The target here was exosporium protein C from Paenibacillaceae, possibly a single domain of it, and the binder was a nanobody of 126 residues, each chain numbered from its own first residue.

Target sequence: MTQLLDARTSTNITLATPLFPVDSFLFQNPTLVGQIGLNVAADTEGVIRVKLEGQIGVFIVAENAFSPVMQITIVRGDQPTDPLVSTTFVQFLPAEVGPKSIAIEAADFNVQAPESGVLVYTMYATSQSEDMGRPGPECLTGVAVTD

Starting binder sequence: QVQLVESGGGLVQPGGSLRLSCAASGSIFQNSTNGWYRQAPGKQRELVAHINVLDTREYADSVKGRFTISRDNAKNTVYLQMNSLKPEDTAVYYCNEPPFWVPGSGSGSGDDYSSWGQGTQVTVSS

The predicted pose of the binder on its target:
Amino acid sequence: MTQLLDARTSTNITLATPLFPVDSFLFQNPTLVGQIGLNVAADTEGVIRVKLEGQIGVFIVAENAFSPVMQITIVRGDQPTDPLVSTTFVQFLPAEVGPKSIAIEAADFNVQAPESGVLVYTMYATSQSEDMGRPGPECLTGVAVTD
Amino acid sequence: QVQLVESGGGLVQPGGSLRLSCAASGSIFQNSTNGWYRQAPGKQRELVAHINVLDTREYADSVKGRFTISRDNAKNTVYLQMNSLKPEDTAVYYCNEPPFWVPGSGSGSGDDYSSWGQGTQVTVSS
Repeated sequence: MTQLLDARTSTNITLATPLFPVDSFLFQNPTLVGQIGLNVAADTEGVIRVKLEGQIGVFIVAENAFSPVMQITIVRGDQPTDPLVSTTFVQFLPAEVGPKSIAIEAADFNVQAPESGVLVYTMYATSQSEDMGRPGPECLTGVAVTD
Repeated sequence: QVQLVESGGGLVQPGGSLRLSCAASGSIFQNSTNGWYRQAPGKQRELVAHINVLDTREYADSVKGRFTISRDNAKNTVYLQMNSLKPEDTAVYYCNEPPFWVPGSGSGSGDDYSSWGQGTQVTVSS
């Protein structure tokens, strides 16, 4: 019997429109773009599953010499070194500029109930290109269930 | 983190061929990215060939059709096969890996394009 444990949504407030200068960028080091904490009691029994959905709004401010690649990673935890849930690469054409919206779906299966009672997921983004602005939106949602 | 060492340069006549190697030491990245650059005396360093984590290969117009980039993940090595060499190809060739984060092993280092090796000299003399 599947039972809902918790559902959470995070909305990062880093937001700019195309009509304003983009002043925050993704480059090299993983940047936190979403984080949620799901209430999962430490004594939860059954097979814990989590469905995750994320959205990242970016803005390519200039053309690139070669195709740039963006990496989006979700970990179970609050540090970049925590267990990997998913990683996705998105490639753009060299001549692409302007706003882009990236949607990510991920799942975590057979998750161990955390001793803290809070199951944390963190979404990070980075880019090869110095020209990847992050005007937003940036959000992460998660739903935890047990069977 | 990863250290990159260039080799395979030399002196060659116009129309000749060389294969450059960029060998990684230290940890292994399955999703690594690599670019070959060159710099002639008095000129700015230019990107010549690039292979990304998705195996997309791209070339500067000046070398397209003559140069081929490839990767051997088992050996942690990226190659640049240079055919039909011209005097204009004379330069020091460098490889550089744009940093990508390696999940589960730690955050990527702060190393970026500013961390260059000694390179390998290619001379095409008439």

The structures and the effects of every change were computed with a prediction model, not measured, so whether any of these designs really binds is unknown.

In its modelled pose, the starting design laid its second and third binding loops across strands and loops of the target. In the second loop, His50 and the neighboring framework residue Leu47 packed on the target's Phe66, Val53 and Leu54 on Phe89, and Asn52 and Thr56 hydrogen-bonded to Gln91. Glu58 met Phe66 and Ser67. In the third loop, Phe100 lay over Val69, Gln71, Phe89 and Gln128, while Trp101 reached Pro30, Thr73, Pro80 and Tyr124. Thr33, in the first loop, hydrogen-bonded to Gln128. This was the first working design.

The first round combined three mutations: serine in place of Thr33, arginine in place of Tyr59 and serine in place of Gly104. Thr33 bonded to and packed on the target's Gln128; Tyr59 only grazed Phe66, and Gly104 only grazed Pro80 and Thr81. The triple variant came out behind in the prediction, and the working design stayed as it was. The model gave no reliable placement for the variant, so its contacts cannot explain the loss or say which mutation caused it.

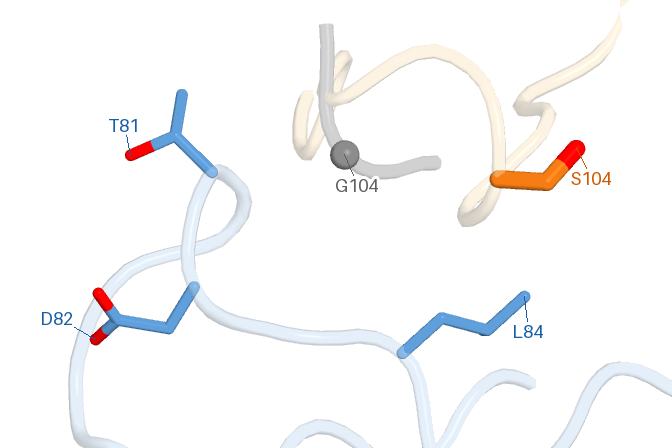
Serine in place of Gly104, laid onto the earlier design's pose, near the target's Thr81, Asp82 and Leu84; the old residue is gray, the new one orange and the target blue. Throughout, dashed lines are the polar contacts of just the one model drawn; the text counts only contacts that most of the models share.

Next came aspartate in place of Glu58 and proline in place of Ser107. Glu58 packed on the target's Phe66 and Ser67 and hydrogen-bonded to Ser67, side chain and backbone; Ser107 merely brushed Thr81. The pair was predicted to stabilize the complex and became the working design. Asp58 kept all of its predecessor's contacts, and Pro107 now packed on Pro30. Aspartate keeps the negative charge on a shorter side chain, which may suit this spot, but the two effects were not separated.

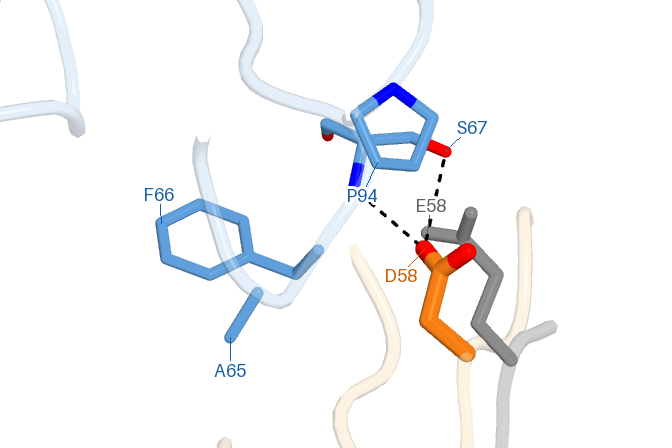
Aspartate in place of Glu58, with the target's Ala65, Phe66, Ser67 and Pro94.

Serine in place of Thr33 then returned, this time alone. Thr33 still bonded to and packed on the target's Gln128. Predicted binding was improved, and the mutation was carried forward. Ser33 kept the hydrogen bond but lost the packing, so the contacts do not account for the gain; perhaps the smaller side chain simply fits more easily.

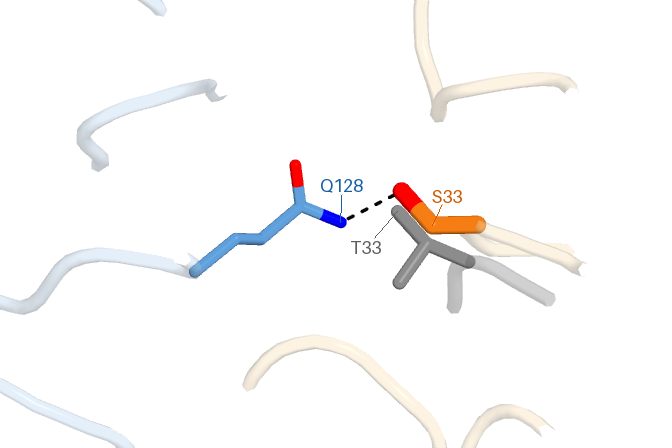
Serine in place of Thr33, beside the target's Gln128.

The next round tried arginine in place of Leu54, tyrosine in place of Phe100 and isoleucine in place of Gly108. Leu54 packed on the target's Val69, Phe89 and Gln91; Phe100 covered Val69, Gln71, Phe89, Thr126, Ser127 and Gln128; Gly108 made a backbone hydrogen bond to Asn29. By the score the variant was far inferior, and it was dropped. No trustworthy pose emerged. A charged arginine where leucine met greasy residues is one plausible cause among three.

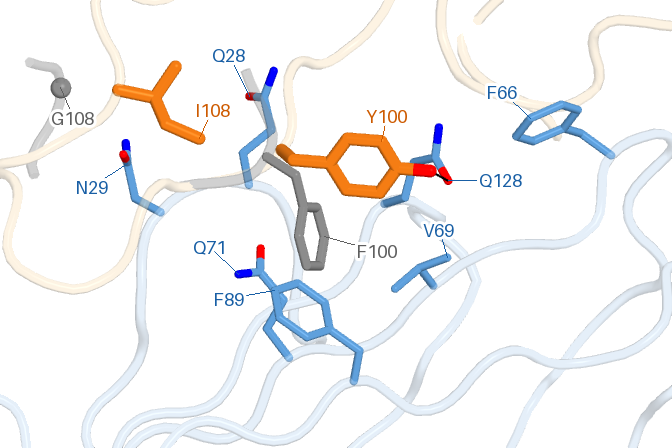
Tyrosine in place of Phe100 and isoleucine in place of Gly108, with target residues including Gln28, Asn29, Val69, Phe89 and Gln128.

Asparagine in place of Asp58 was then paired with glycine in place of Phe100. Asp58 held the target's Phe66 and Ser67, and Phe100 had the broad contacts just described. The pair was predicted to destabilize the complex severely, so the working design did not change. Asn58 kept its packing on Phe66 and its bond to the backbone of Ser67, but lost the rest of its hold on Ser67. Gly100 held nothing steadily, and Leu47 lost Ala65 and Phe66. Glycine has no side chain to replace the aromatic ring, a likely part of the damage.

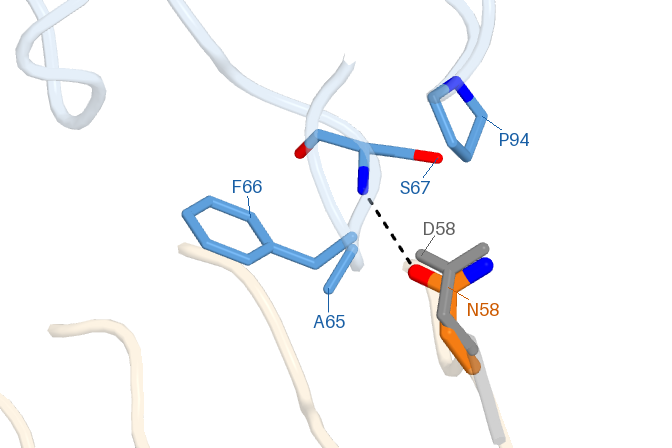
Asparagine in place of Asp58, with the target's Ala65, Phe66, Ser67 and Pro94.

Tyrosine in place of Ser33 and glycine in place of Asp58 followed. Ser33 hydrogen-bonded to the target's Gln128, and Asp58 gripped Phe66 and Ser67. This variant was predicted to bind far more weakly and was set aside. Its pose was too uncertain to read. Tyrosine is much bulkier than serine, and glycine cannot supply aspartate's side-chain bonds; either could have contributed.

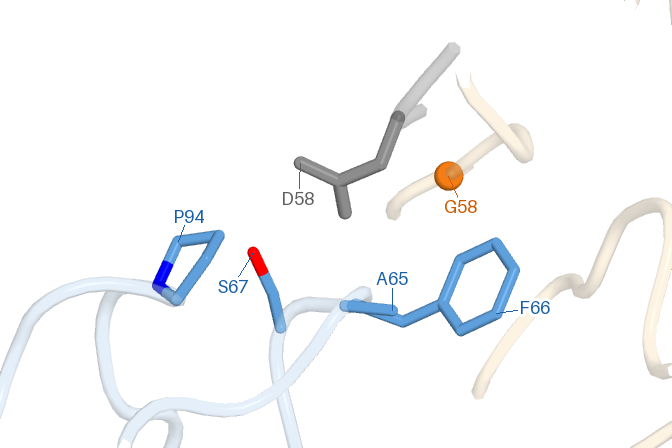
Glycine in place of Asp58, near the target's Ala65, Phe66, Ser67 and Pro94.

Asparagine in place of Asp58 came back with isoleucine in place of Val102 and serine in place of Gly108. Asp58 had its usual contacts with the target's Phe66 and Ser67, Val102 had none that lasted, and Gly108 bonded through its backbone to Asn29. Predicted binding was essentially unchanged, and the working design was kept. Asn58 lost only its packing on Ser67, Ser108 preserved the backbone bond, and Pro103 gained Gln71. Asparagine is close to aspartate in size and still polar, which may explain why it was tolerated here.

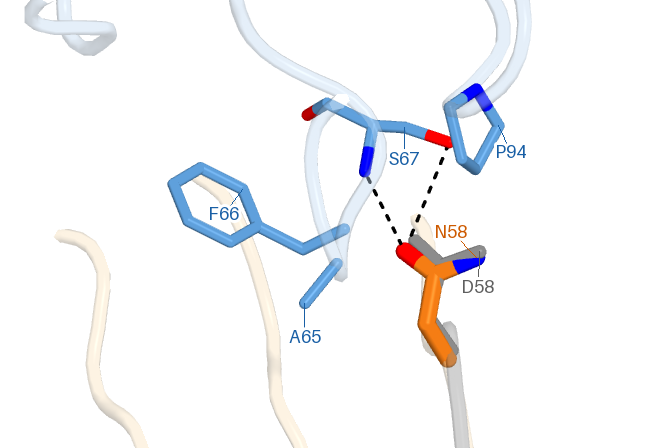
Asparagine in place of Asp58, in the company of isoleucine at 102 and serine at 108, with the target's Ala65, Phe66, Ser67 and Pro94.

Three mutations then fell close together in the third loop: arginine in place of Ser105, proline in place of Gly106 and proline in place of Gly108. Ser105 and Gly106 only skimmed the target around Thr81, while Gly108 bonded to Asn29. The trio came out ahead in the prediction and became the working design. Arg105 still made only glancing contact, but Pro106 packed on Thr81. Pro108 gave up the bond to Asn29, while Pro103 gained Thr73 and Tyr113 gained a hydrogen bond to the backbone of Gln28. Proline is more rigid than glycine, so a steadier loop is a possible reason.

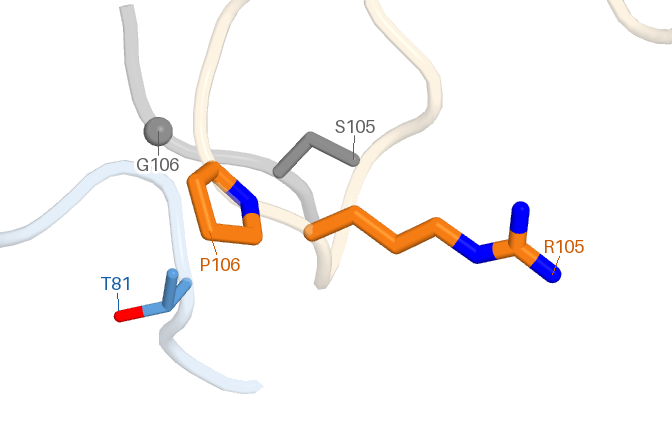
Arginine in place of Ser105 and proline in place of Gly106, by the target's Thr81.

Phenylalanine in place of Asn34 was tested alone. Asn34, in the first loop, had no steady contact with the target. The mutant was predicted to bind more weakly, and it was not kept. Phe34 touched nothing on the target either, but Tyr113 lost its bond to Gln28. The effect is probably indirect, since phenylalanine is larger and less polar than asparagine.

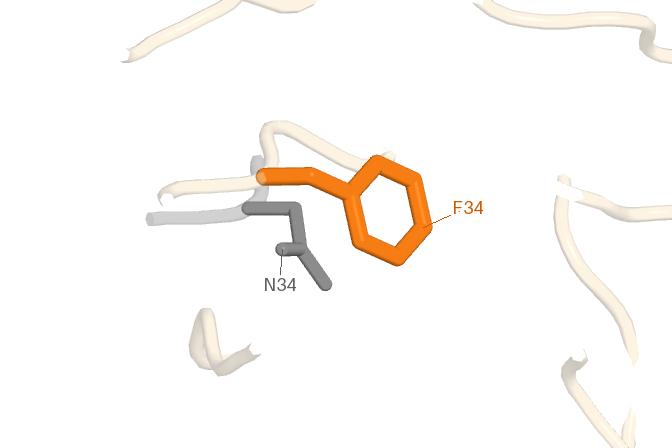
Phenylalanine in place of Asn34, with no target residue close enough to be drawn.

Threonine was next placed at two positions, in place of Val53 and of Asp58. Val53 packed on the target's Val69 and Phe89; Asp58 held Phe66 and Ser67. The outcome was a large drop in predicted binding, and the working design stood. No dependable pose was available. Threonine is more polar than valine and lacks aspartate's charge, but the two changes cannot be told apart.

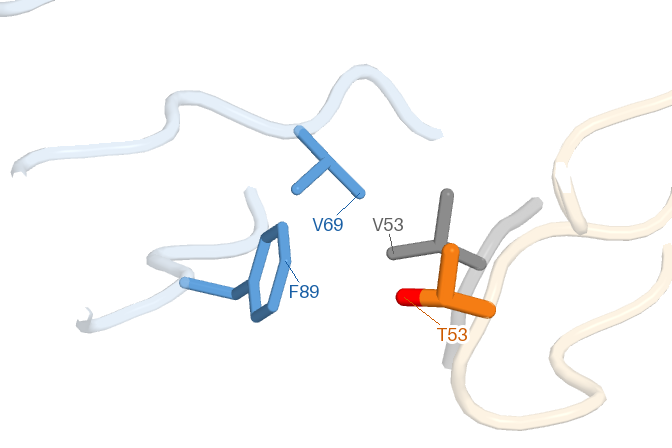
Threonine in place of Val53, laid onto the earlier design's pose, with the target's Val69 and Phe89.

Histidine in place of Leu54 was joined by leucine in place of Gly104. Leu54 packed on the target's Val69, Phe89 and Gln91, and Gly104 now shared a backbone-to-backbone hydrogen bond with Pro80. The pair was far inferior by the score and was discarded. The placement was again unreliable. Histidine is more polar than leucine, and leucine bulkier than glycine, so either swap might have hurt.

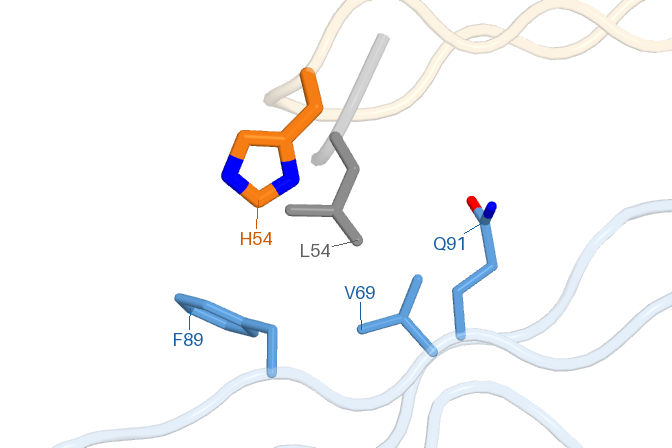
Histidine in place of Leu54, laid onto the earlier design's pose, with the target's Val69, Phe89 and Gln91.

Tyrosine in place of Phe100 was tried again, now with serine in place of Pro107. Phe100 packed on the target's Val69, Gln71, Thr126 and Gln128, and Pro107 on Pro30 and Pro80. Predicted binding was reduced, and the working design remained. Tyr100 only grazed Gln71, Ser107 kept Pro30 but lost Pro80, and Tyr113 lost its bond to Gln28. Tyrosine's added hydroxyl may sit poorly where the plain ring had packed.

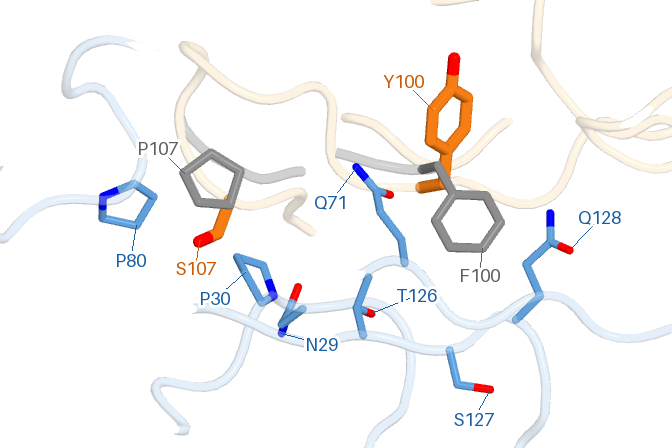
Tyrosine in place of Phe100 and serine in place of Pro107, with target residues including Pro30, Gln71, Pro80, Thr126 and Gln128.

The following round put alanine in place of Ser33, serine in place of Thr56 and methionine in place of Pro106. Ser33 bonded to the target's Gln128, Thr56 packed on Ser67 and Gln91 and bonded to Gln91, and Pro106 packed on Thr81. The triple variant was predicted to be much less stable as a complex, and it went no further. All three new residues made only passing contact, and packing by Leu54, Asp58 and Pro103 also thinned. Alanine cannot make serine's side-chain hydrogen bond, though that is only one of several losses.

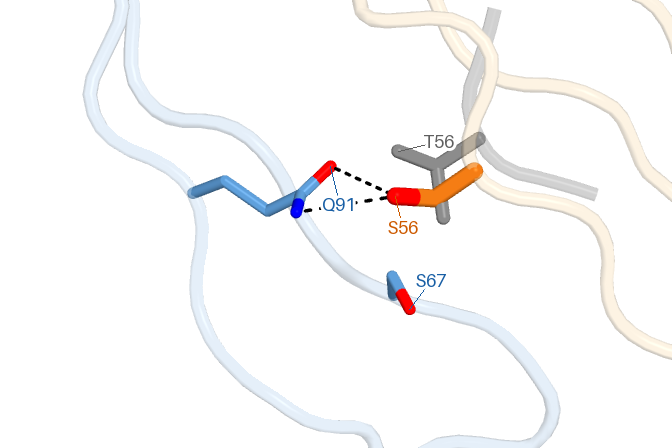
Serine in place of Thr56, with the target's Ser67 and Gln91.

Lysine in place of Asp58 was combined with glycine in place of Pro107. Asp58 held the target's Phe66 and Ser67; Pro107 packed on Pro30 and Pro80. The prediction put this pair far behind, leaving the working design in place. Lys58 kept Phe66 but lost Ser67 entirely, Gly107 barely met Asn29 and Pro30, and Tyr113 again lost Gln28. Lysine is longer and reverses the charge, a likely reason for the lost bonds.

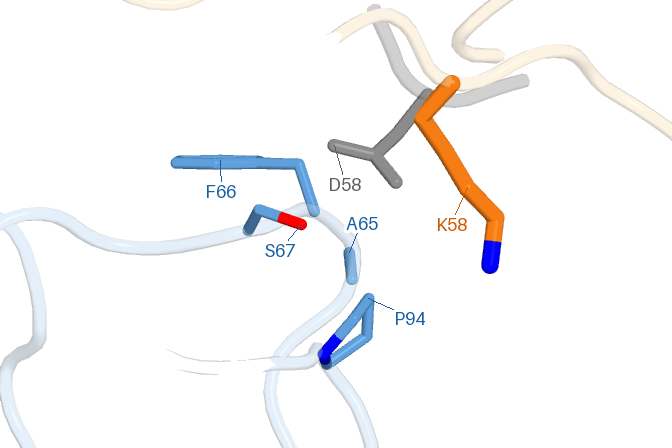
Lysine in place of Asp58, with the target's Ala65, Phe66, Ser67 and Pro94.

Then came aspartate in place of Val53, leucine in place of Phe100 and asparagine in place of Tyr113. Val53 packed on the target's Val69 and Phe89, Phe100 on Val69, Gln71, Thr126 and Gln128, and Tyr113 packed on Gln28 and bonded to its backbone and to Asn29. Together the mutations were predicted to weaken binding greatly, and they were rejected. The pose could not be trusted. A charge in place of valine beside greasy residues is a reasonable suspect, but not an isolated one.

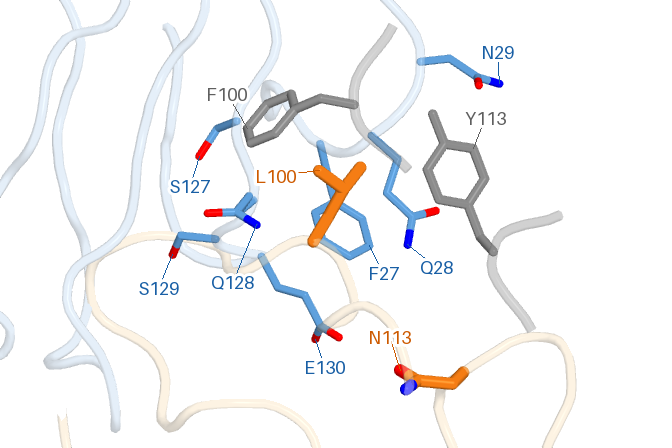
Leucine in place of Phe100 and asparagine in place of Tyr113, laid onto the earlier design's pose, with target residues including Phe27, Gln28, Asn29 and Gln128.

Arginine in place of Gly104 was a single mutation. Gly104 shared its backbone-to-backbone bond with the target's Pro80. The change was predicted to destabilize the complex strongly, and the working design held. Arg104 had no lasting contact, and Pro103 lost Thr73. A long, charged side chain probably does not fit where glycine had none.

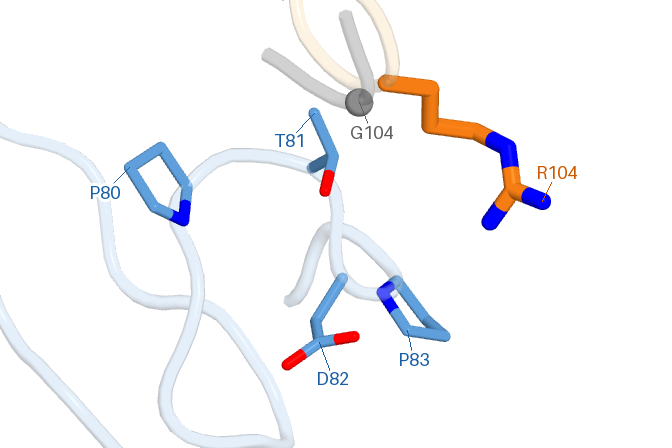
Arginine in place of Gly104, with the target's Pro80, Thr81, Asp82 and Pro83.

Glutamine in place of Thr56 was also tested alone. Thr56 packed on the target's Ser67 and Gln91 and hydrogen-bonded to Gln91. Predicted binding fell sharply, and threonine stayed. The model offered no firm pose. Glutamine is polar too, so its greater length is the likelier problem.

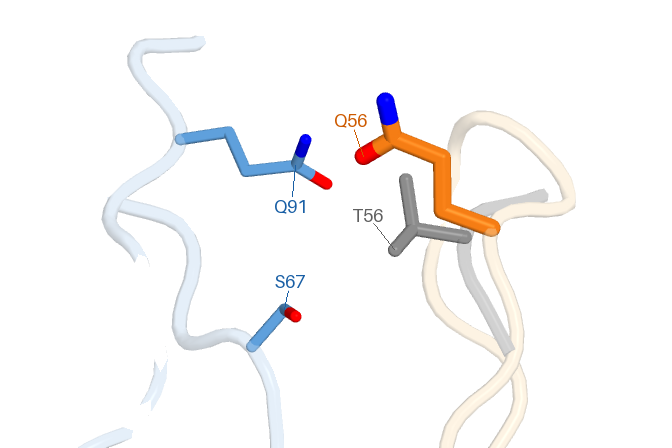
Glutamine in place of Thr56, laid onto the earlier design's pose, with the target's Ser67 and Gln91.

Another round changed three third-loop residues: asparagine in place of Pro98, arginine in place of Pro99 and arginine in place of Gly110. None of the originals had a steady contact with the target. The variant was predicted to bind more tightly and became the working design. Asn98 packed on Gln128 and bonded to it through its backbone, while the two arginines made only light contact. Tyr113 gained packing on Asn29 but lost its bond to the backbone of Gln28; Leu54 lost Val69, and Thr56 lost Ser67. The new hold on Gln128 may outweigh those losses, though the three mutations were never separated.

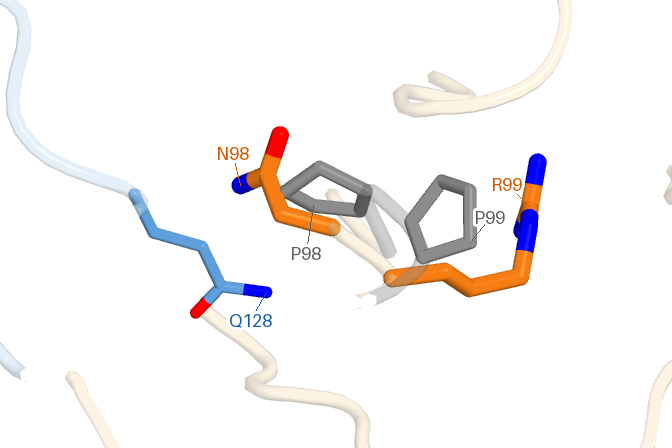
Asparagine in place of Pro98 and arginine in place of Pro99, near the target's Gln128.

That last variant was the best design overall, and its predicted binding was far better than the starting design's.

Final binder sequence: QVQLVESGGGLVQPGGSLRLSCAASGSIFQNSSNGWYRQAPGKQRELVAHINVLDTRDYADSVKGRFTISRDNAKNTVYLQMNSLKPEDTAVYYCNENRFWVPGRPPPSRDDYSSWGQGTQVTVSS

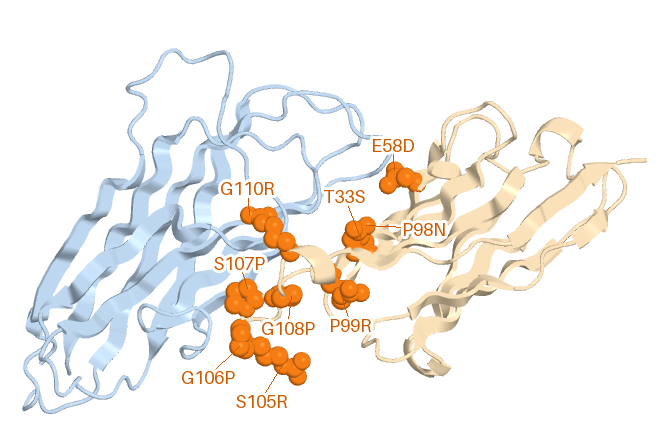
The whole final complex, with the target pale blue, the binder pale orange and the side chains that differ from the start shown as orange spheres.

What, then, does this target want from a binder? The predictions favor a greasy core with small, exact polar contacts around it. Phe100 and Trp101 carry the center of the third loop. Tyrosine, leucine and glycine at 100 all appeared in losing variants, though always beside other mutations, so a plain aromatic ring is the safest choice there. Val53 and Leu54 face the target's Val69 and Phe89, and the polar or charged replacements tried there also sat in losing combinations.

Around that core, size matters. At 58, a short polar side chain that reaches Ser67 is favored: aspartate served well, asparagine was tolerated in one combination, and glycine, threonine and lysine appeared only in variants that fell far behind. Position 56 favors threonine, since glutamine alone was strongly unfavorable. Position 33 favors serine, which beat threonine when tested alone. Position 104 should stay glycine: arginine alone was very costly there.

In the rest of the third loop, prolines at 106, 107 and 108 and asparagine at 98 came in with improved groups, so their separate worth is unproven. Finally, Asn34 is a reminder that a residue without target contacts can still matter: phenylalanine there reduced predicted binding. The things to avoid are bulk at 104 and 56, lost aromatic surface at 100, and charge against the greasy patch.